Student: An exposed tryptophan sits amid the site on this target, a nucleotidyltransferase domain protein from Moorella. A 79-residue minibinder lays two helices over it.

Target: MMAAKDLAIARKVKERLTGKIPLYEVRLFGSRARGQASPDSDLDLYLETGPLSREQKRLISEVAWEVGFENDVVIVPLAVNRNEALNGPFSISPLYRSIKKEGIKV

Starting binder: QESAREIEIVGSELEAYLQKFDFLQDQFEFAVKAYIENGKGSPRLRRRLERLRRRIIKAMPRVDEIMEEIIRYLEERAR

In silico complex, binder last:
Amino acid sequence: MMAAKDLAIARKVKERLTGKIPLYEVRLFGSRARGQASPDSDLDLYLETGPLSREQKRLISEVAWEVGFENDVVIVPLAVNRNEALNGPFSISPLYRSIKKEGIKV
Amino acid sequence: QESAREIEIVGSELEAYLQKFDFLQDQFEFAVKAYIENGKGSPRLRRRLERLRRRIIKAMPRVDEIMEEIIRYLEERAR
């Protein structure tokens, strides 16, 4: 079972990015979503977005750093453009399929 | 043709891992800035710097594997 703390952390990242980047969906994925995490495990976040400026990519890093440090976890974002998530070669990759199958919507 | 589609998929995973490096590198820079600004010697910030370093290094082998797969594909087409 995924810890309620992990979902709360993910929700903080979503909240701080909402309205500041074109954010369509957030999913917690990886070992924490599978219930296989140690305290040392990364917190992997899928961010489905529109086009991102250089400044918006930097903001994602900054929010991941701030929330991650506050909660003593390394947050690893994966930002994917929605068009690529729906129509590009990533949409049929094992990584994407795992995110959609095992990922927990935030 | 079947290999070309496979390479496109592998290439998209390479992009994802390279993006992971970019985000982790940014976070390392933020951690360095915090360490300098909050007085040198913070054990908590030092531990975070070390965790980020380890995550960056740990991702390198997968990128290497993906690049090797792409190179192998290109070499096979040349023969």

Tutor: All the structures and binding effects we discuss are computed, not measured. Each binder mutant is compared with the current lead, initially the starting design.

Student: What does Glu13→Gln/Gln19→Glu do in the first helix?

Tutor: Predicted binding is reduced. Gln13 keeps the hydrogen bond to target Leu95's backbone, but Glu19 loses the one to target Ala79's backbone, perhaps because a carboxylate cannot donate as an amide does.

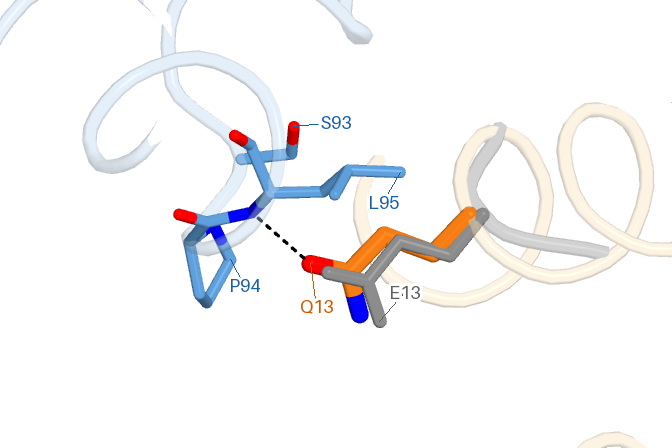
Glu13→Gln beside target Ser93, Pro94 and Leu95, with the old side chain gray, the new orange and target residues blue. Dashes in these pictures mark polar contacts in a single prediction; the text goes by what most predictions agree on, which may be fewer bonds.

Student: And Phe23→Tyr/Arg44→Tyr?

Tutor: It is expected to reduce affinity sharply. Tyr23 still meets target Ile60, Ser61 and Pro77 but leaves Ala79, while Tyr44 keeps the bond to target Phe69's backbone. A hydroxyl may suit the largely nonpolar patch around position 23 poorly, though either mutation could be responsible.

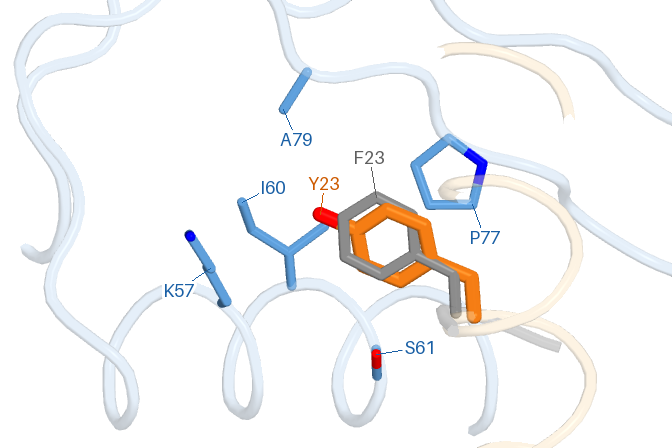
Phe23→Tyr among target Ile60, Ser61, Pro77 and Ala79.

Student: What about Glu29→Val/Arg51→His?

Tutor: This is predicted to be damaging. Position 29 loses its salt bridge to target Arg58. On the second helix, position 51 loses another to target Asp40, plus a bond to Asp72's backbone. Which loss matters, if any, is unclear.

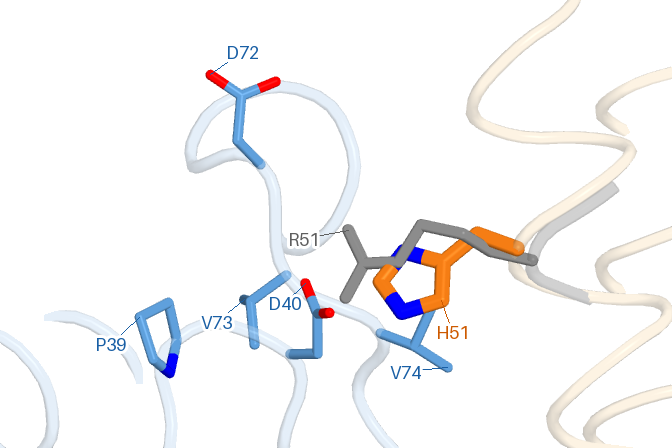
Arg51→His near target Asp40, Asp72 and Val74.

Student: How does Lys20→Arg/Leu24→Phe fare?

Tutor: Predicted binding is greatly reduced. Arg20 gains salt bridges to target Asp42 and Asp44, and Phe24 rests on target Val76. However, binder Ser12, Phe23 and Gln27 each lose a contact, suggesting that the added bulk unseats the first helix.

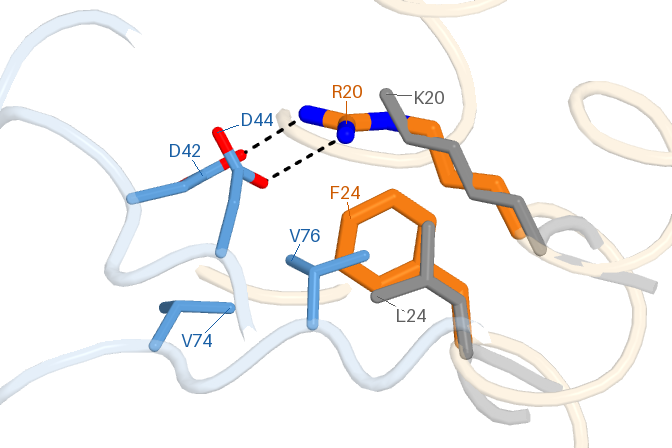
Lys20→Arg/Leu24→Phe with target Asp42, Asp44, Val74 and Val76.

Student: And Leu24→Arg/Leu45→Lys?

Tutor: It is expected to hurt badly, and the binder can no longer be placed reliably. Leu45 normally covers target Trp65 and Phe69, while Leu24 grazes target Val74 and Val76. These greasy surfaces probably accommodate charges poorly.

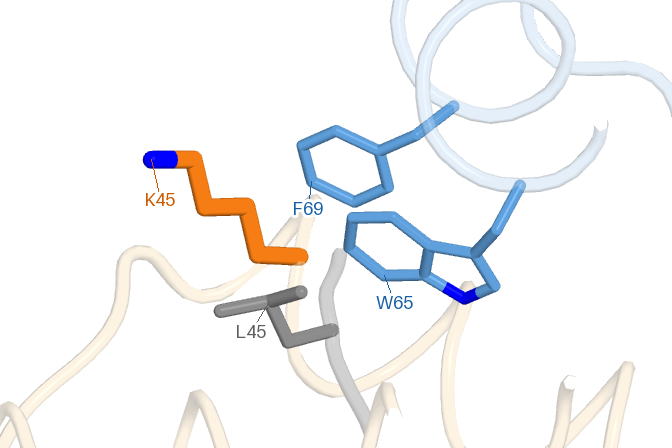
Leu45→Lys with target Trp65 and Phe69.

Student: What happens with Ala31→Gly/Arg51→Ile?

Tutor: Predicted binding is essentially unchanged, so the current lead stays. Gly31 only brushes target Trp65, and Ile51 gives up the polar links to target Asp40 and Asp72. Those links look dispensable, so their loss alone hardly explains the His51 mutant.

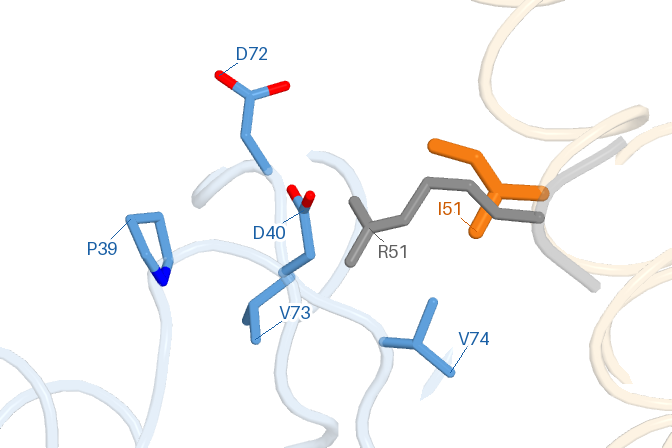
Arg51→Ile near target Asp40, Asp72 and Val74.

Student: And Glu13→Thr/Arg44→Val?

Tutor: That pair is predicted to be very damaging. The hydrogen bonds to the backbone of target Leu95 and Phe69 both vanish, plausibly because the shorter side chains cannot reach. Thr13 bonds to target Glu84 instead, and binder Ser12 comes away from target Pro89 and Phe90.

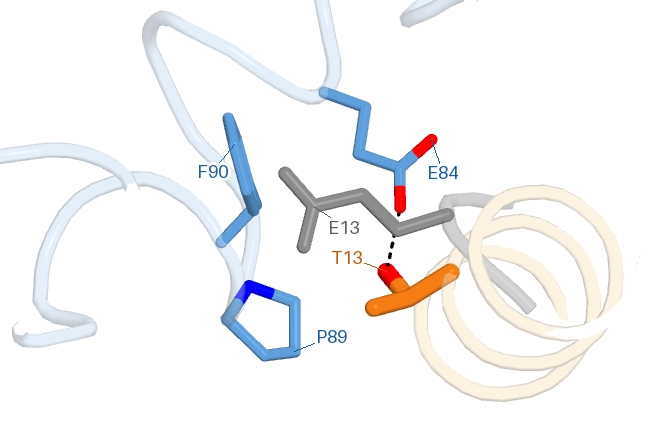
Glu13→Thr near target Glu84, Pro89 and Phe90, with the old binder overlaid on the new pose.

Student: What of Arg5→His/Arg48→Met?

Tutor: It is predicted to be tolerated, without gain. His5 settles against target Ile92. Met48 drops arginine's bonds to target Gly68, Asp72 and Val73 but still covers Trp65 and Phe69, which may be this position's main job.

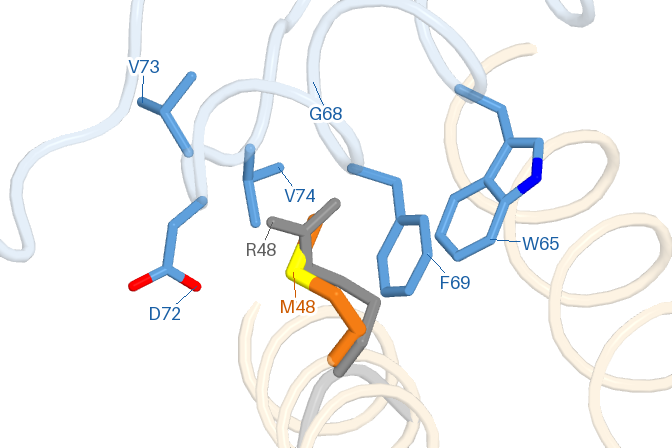
Arg48→Met with target Trp65, Phe69 and Asp72.

Student: And Glu13→Pro/Arg48→Lys?

Tutor: Predicted binding is much reduced. Pro13 loses the bond to target Leu95, and binder Ile9 and Ser12 lose packing nearby, as though proline distorts the helix. Lys48 keeps its bonds to the target backbone but leaves Phe69 and Asp72, which may also contribute.

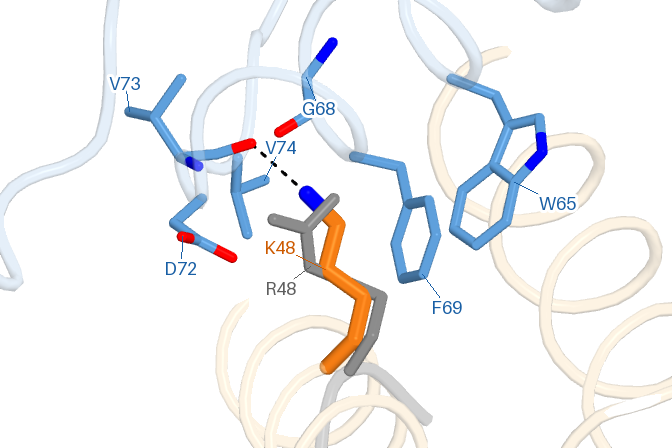
Arg48→Lys with target Trp65, Gly68, Phe69 and Val73.

Student: How about Arg48→Phe/Arg51→Met?

Tutor: Affinity is expected to stay about level. Phe48 spreads over target Trp65, Phe69 and the loop from Asp72 to Val74, while Met51 retains only target Val74. Nonpolar packing may compensate for the lost salt bridges.

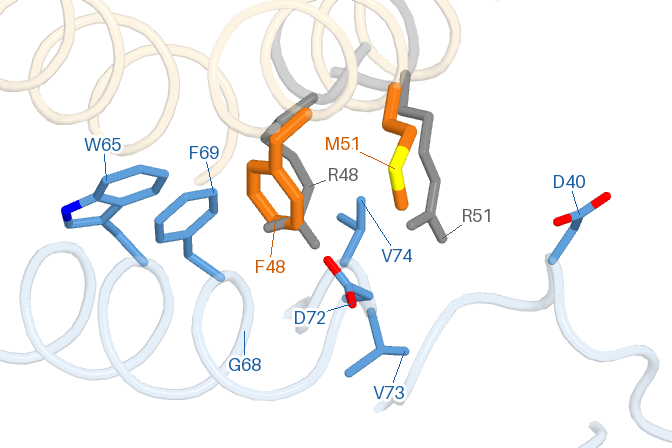
Arg48→Phe/Arg51→Met with target Asp40, Trp65, Phe69 and Val74.

Student: And Ile9→Val/Arg55→Ser?

Tutor: This is expected to enhance affinity, and it becomes the current lead. Val9 keeps target Ile92 and Ser93 and adds Pro89, while binder Ser12 gains a bond to target Phe90's backbone. Ser55 replaces arginine's links to target Asp40 and Asp42 with a hydrogen bond to Asp42. Smaller side chains may seat the helices better, though neither mutation can be credited alone.

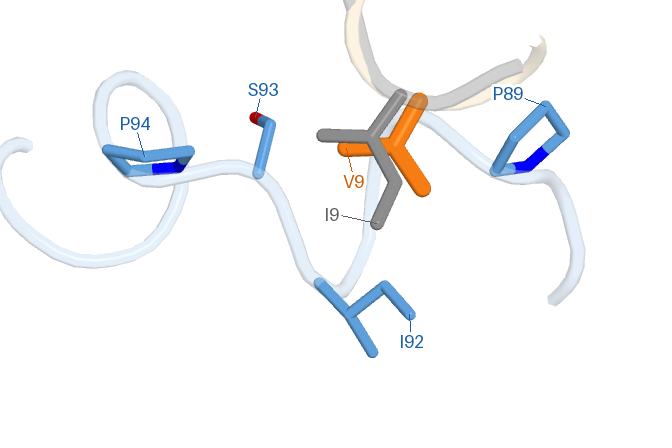
Ile9→Val beside target Pro89, Ile92 and Ser93.

Student: From there, what does Val9→Ile/Phe30→Trp do?

Tutor: It is expected to hurt. Restoring isoleucine forfeits target Pro89. Trp30 holds target Glu62 and Trp65 but loses Arg58 and Ser61, so the larger ring may fit that helix less well.

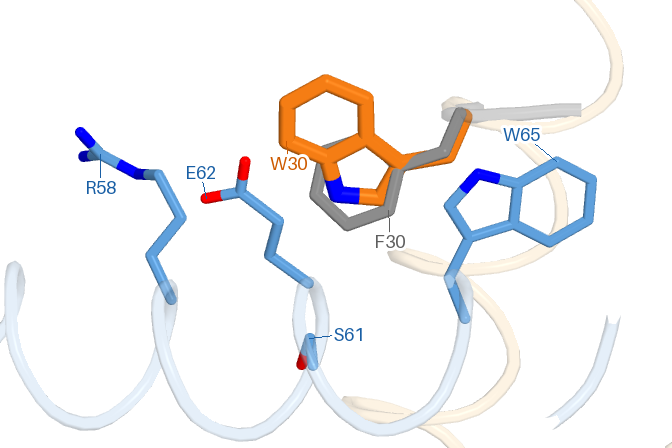
Phe30→Trp with target Arg58, Ser61, Glu62 and Trp65.

Student: And Glu29→Arg/Arg48→Phe?

Tutor: Predicted binding is about the same. Binder positions 26 and 29 both lose salt bridges to target Arg58, while Phe48 again trades hydrogen bonds for broader packing. Either those bridges matter little or the effects cancel.

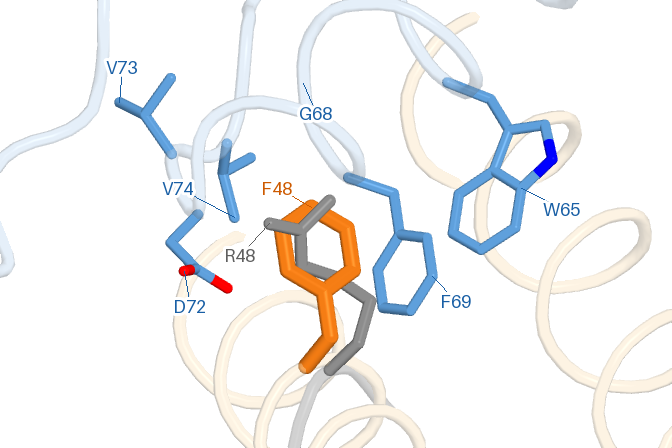
Arg48→Phe with target Trp65, Phe69 and Val74.

Student: What about Arg44→Val/Ser55→His?

Tutor: It is expected to reduce affinity. His55 adds contacts with target Asp40 and Val74, yet Val44 cannot bond to target Phe69's backbone. Both Val44 mutants lose that bond and fare worse, which hints at its value.

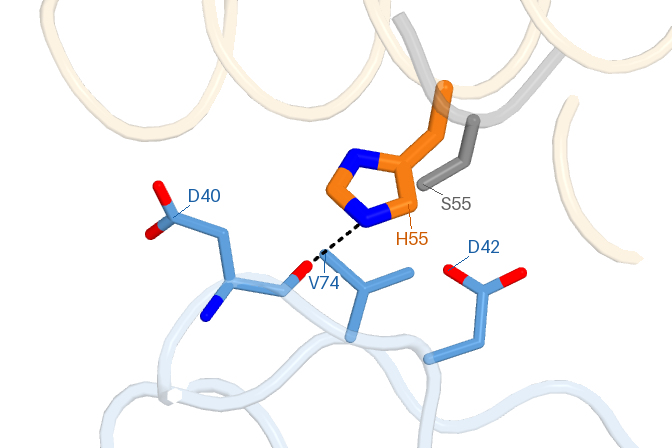
Ser55→His beside target Asp40, Asp42 and Val74.

Student: And Leu52→Met/Ser55→Met?

Tutor: The pair is predicted to be severely damaging. Met52 still touches target Val74, Met55 lies against target Asp42 without serine's hydrogen bond, and binder Phe23 loses target Ala79. With other contacts gained, this only partly explains so large a drop.

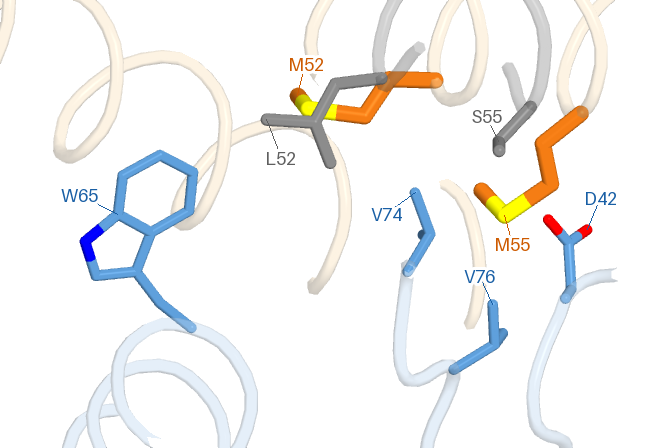
Leu52→Met/Ser55→Met with target Asp42, Trp65, Val74 and Val76.

Student: How does Arg48→His/Tyr73→Lys fare?

Tutor: Predicted binding is improved, making this the current lead. His48 stays against target Trp65 and Phe69 without arginine's bonds to the Gly68 and Val73 backbone, and binder Arg51 gains one to target Pro39's backbone. A compact ring may suit the aromatic pair. Binder position 73 makes no lasting contact either way, but could contribute indirectly.

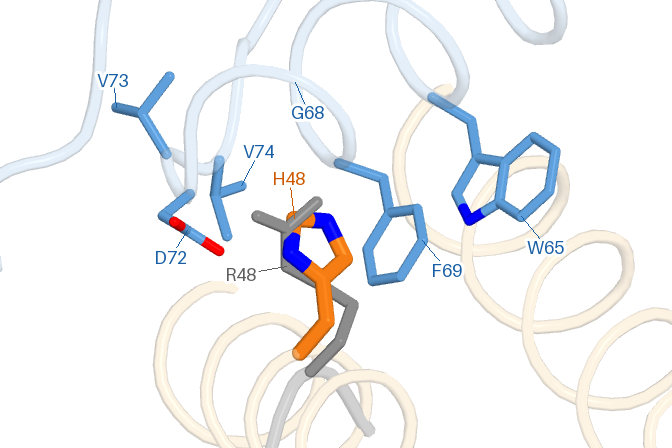
Arg48→His with target Trp65, Gly68, Phe69 and Val73.

Student: And Lys20→Ile/Asp26→Gly?

Tutor: It is predicted to be tolerated but no better, so it is not kept. Ile20 retains target Val76 and adds Leu78. Gly26 loses the hydrogen bond to target Ser61, which bonds to binder Phe23's backbone instead, perhaps compensating.

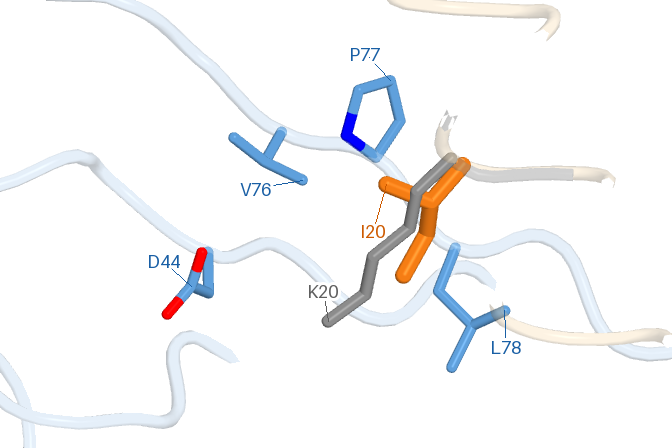
Lys20→Ile near target Asp44, Val76 and Leu78.

Student: What about Ser12→Ala/Glu68→Ala?

Tutor: Predicted binding is effectively unchanged, and the current lead stands. Ala12 still sits on target Pro89 and Phe90 without serine's hydrogen bond, so fit may matter more there. Binder position 68 has no stable target contact before or after.

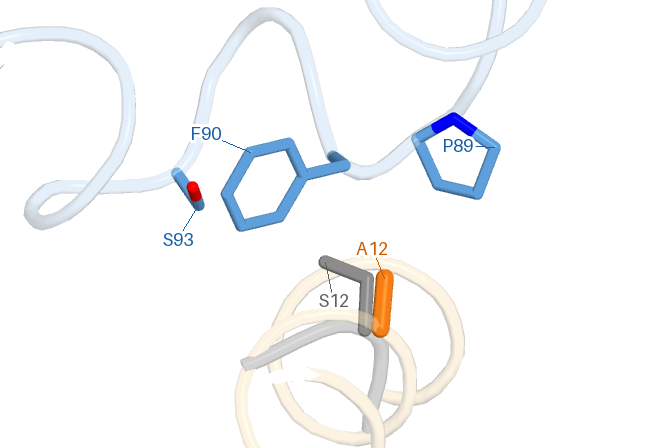
Ser12→Ala beside target Pro89, Phe90 and Ser93.

Student: Which design is best overall?

Tutor: The one carrying Ile9→Val/Arg48→His/Arg55→Ser/Tyr73→Lys. Its predicted binding is greatly improved over the start, and its interface is modelled with confidence.

Final binder: QESAREIEVVGSELEAYLQKFDFLQDQFEFAVKAYIENGKGSPRLRRHLERLRRSIIKAMPRVDEIMEEIIRKLEERAR

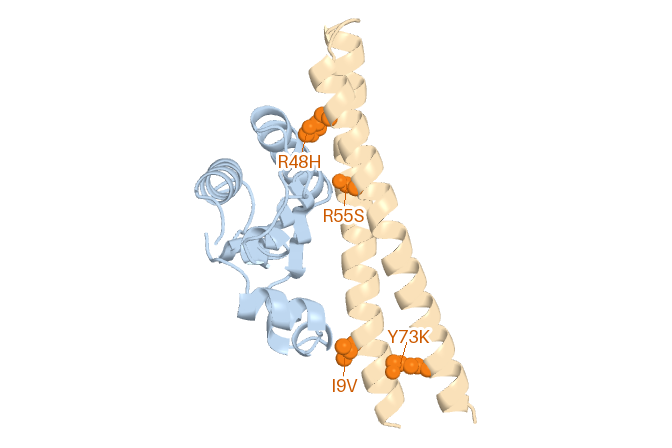
The final complex, with the target pale blue, the binder pale orange and side chains that differ from the start as orange spheres.

Student: So what does this target want from a binder?

Tutor: The mutations come in pairs, so advice on single positions is inferred. The predictions favor covering target Trp65 and Phe69 with binder Phe30, Leu45 and position 48, where histidine features in the best design and methionine or phenylalanine appears tolerated. They also favor Phe23 against target Ile60, Pro77 and Ala79, and compact residues at binder positions 9 and 12 beside target Pro89.

Around that core, they favor side chains that hydrogen-bond to the target backbone: binder Glu13 to Leu95, Gln19 to Ala79, and Arg44 to Phe69. Small, polar Ser55 seems to suit target Asp42. Salt bridges from binder positions 29, 48 and 51 look negotiable, and adding new ones guarantees nothing.

The predictions argue against charges at binder positions 24 and 45, proline or threonine at 13, valine at 44, methionines at 52 and 55 together, and larger side chains at 23, 24 and 30.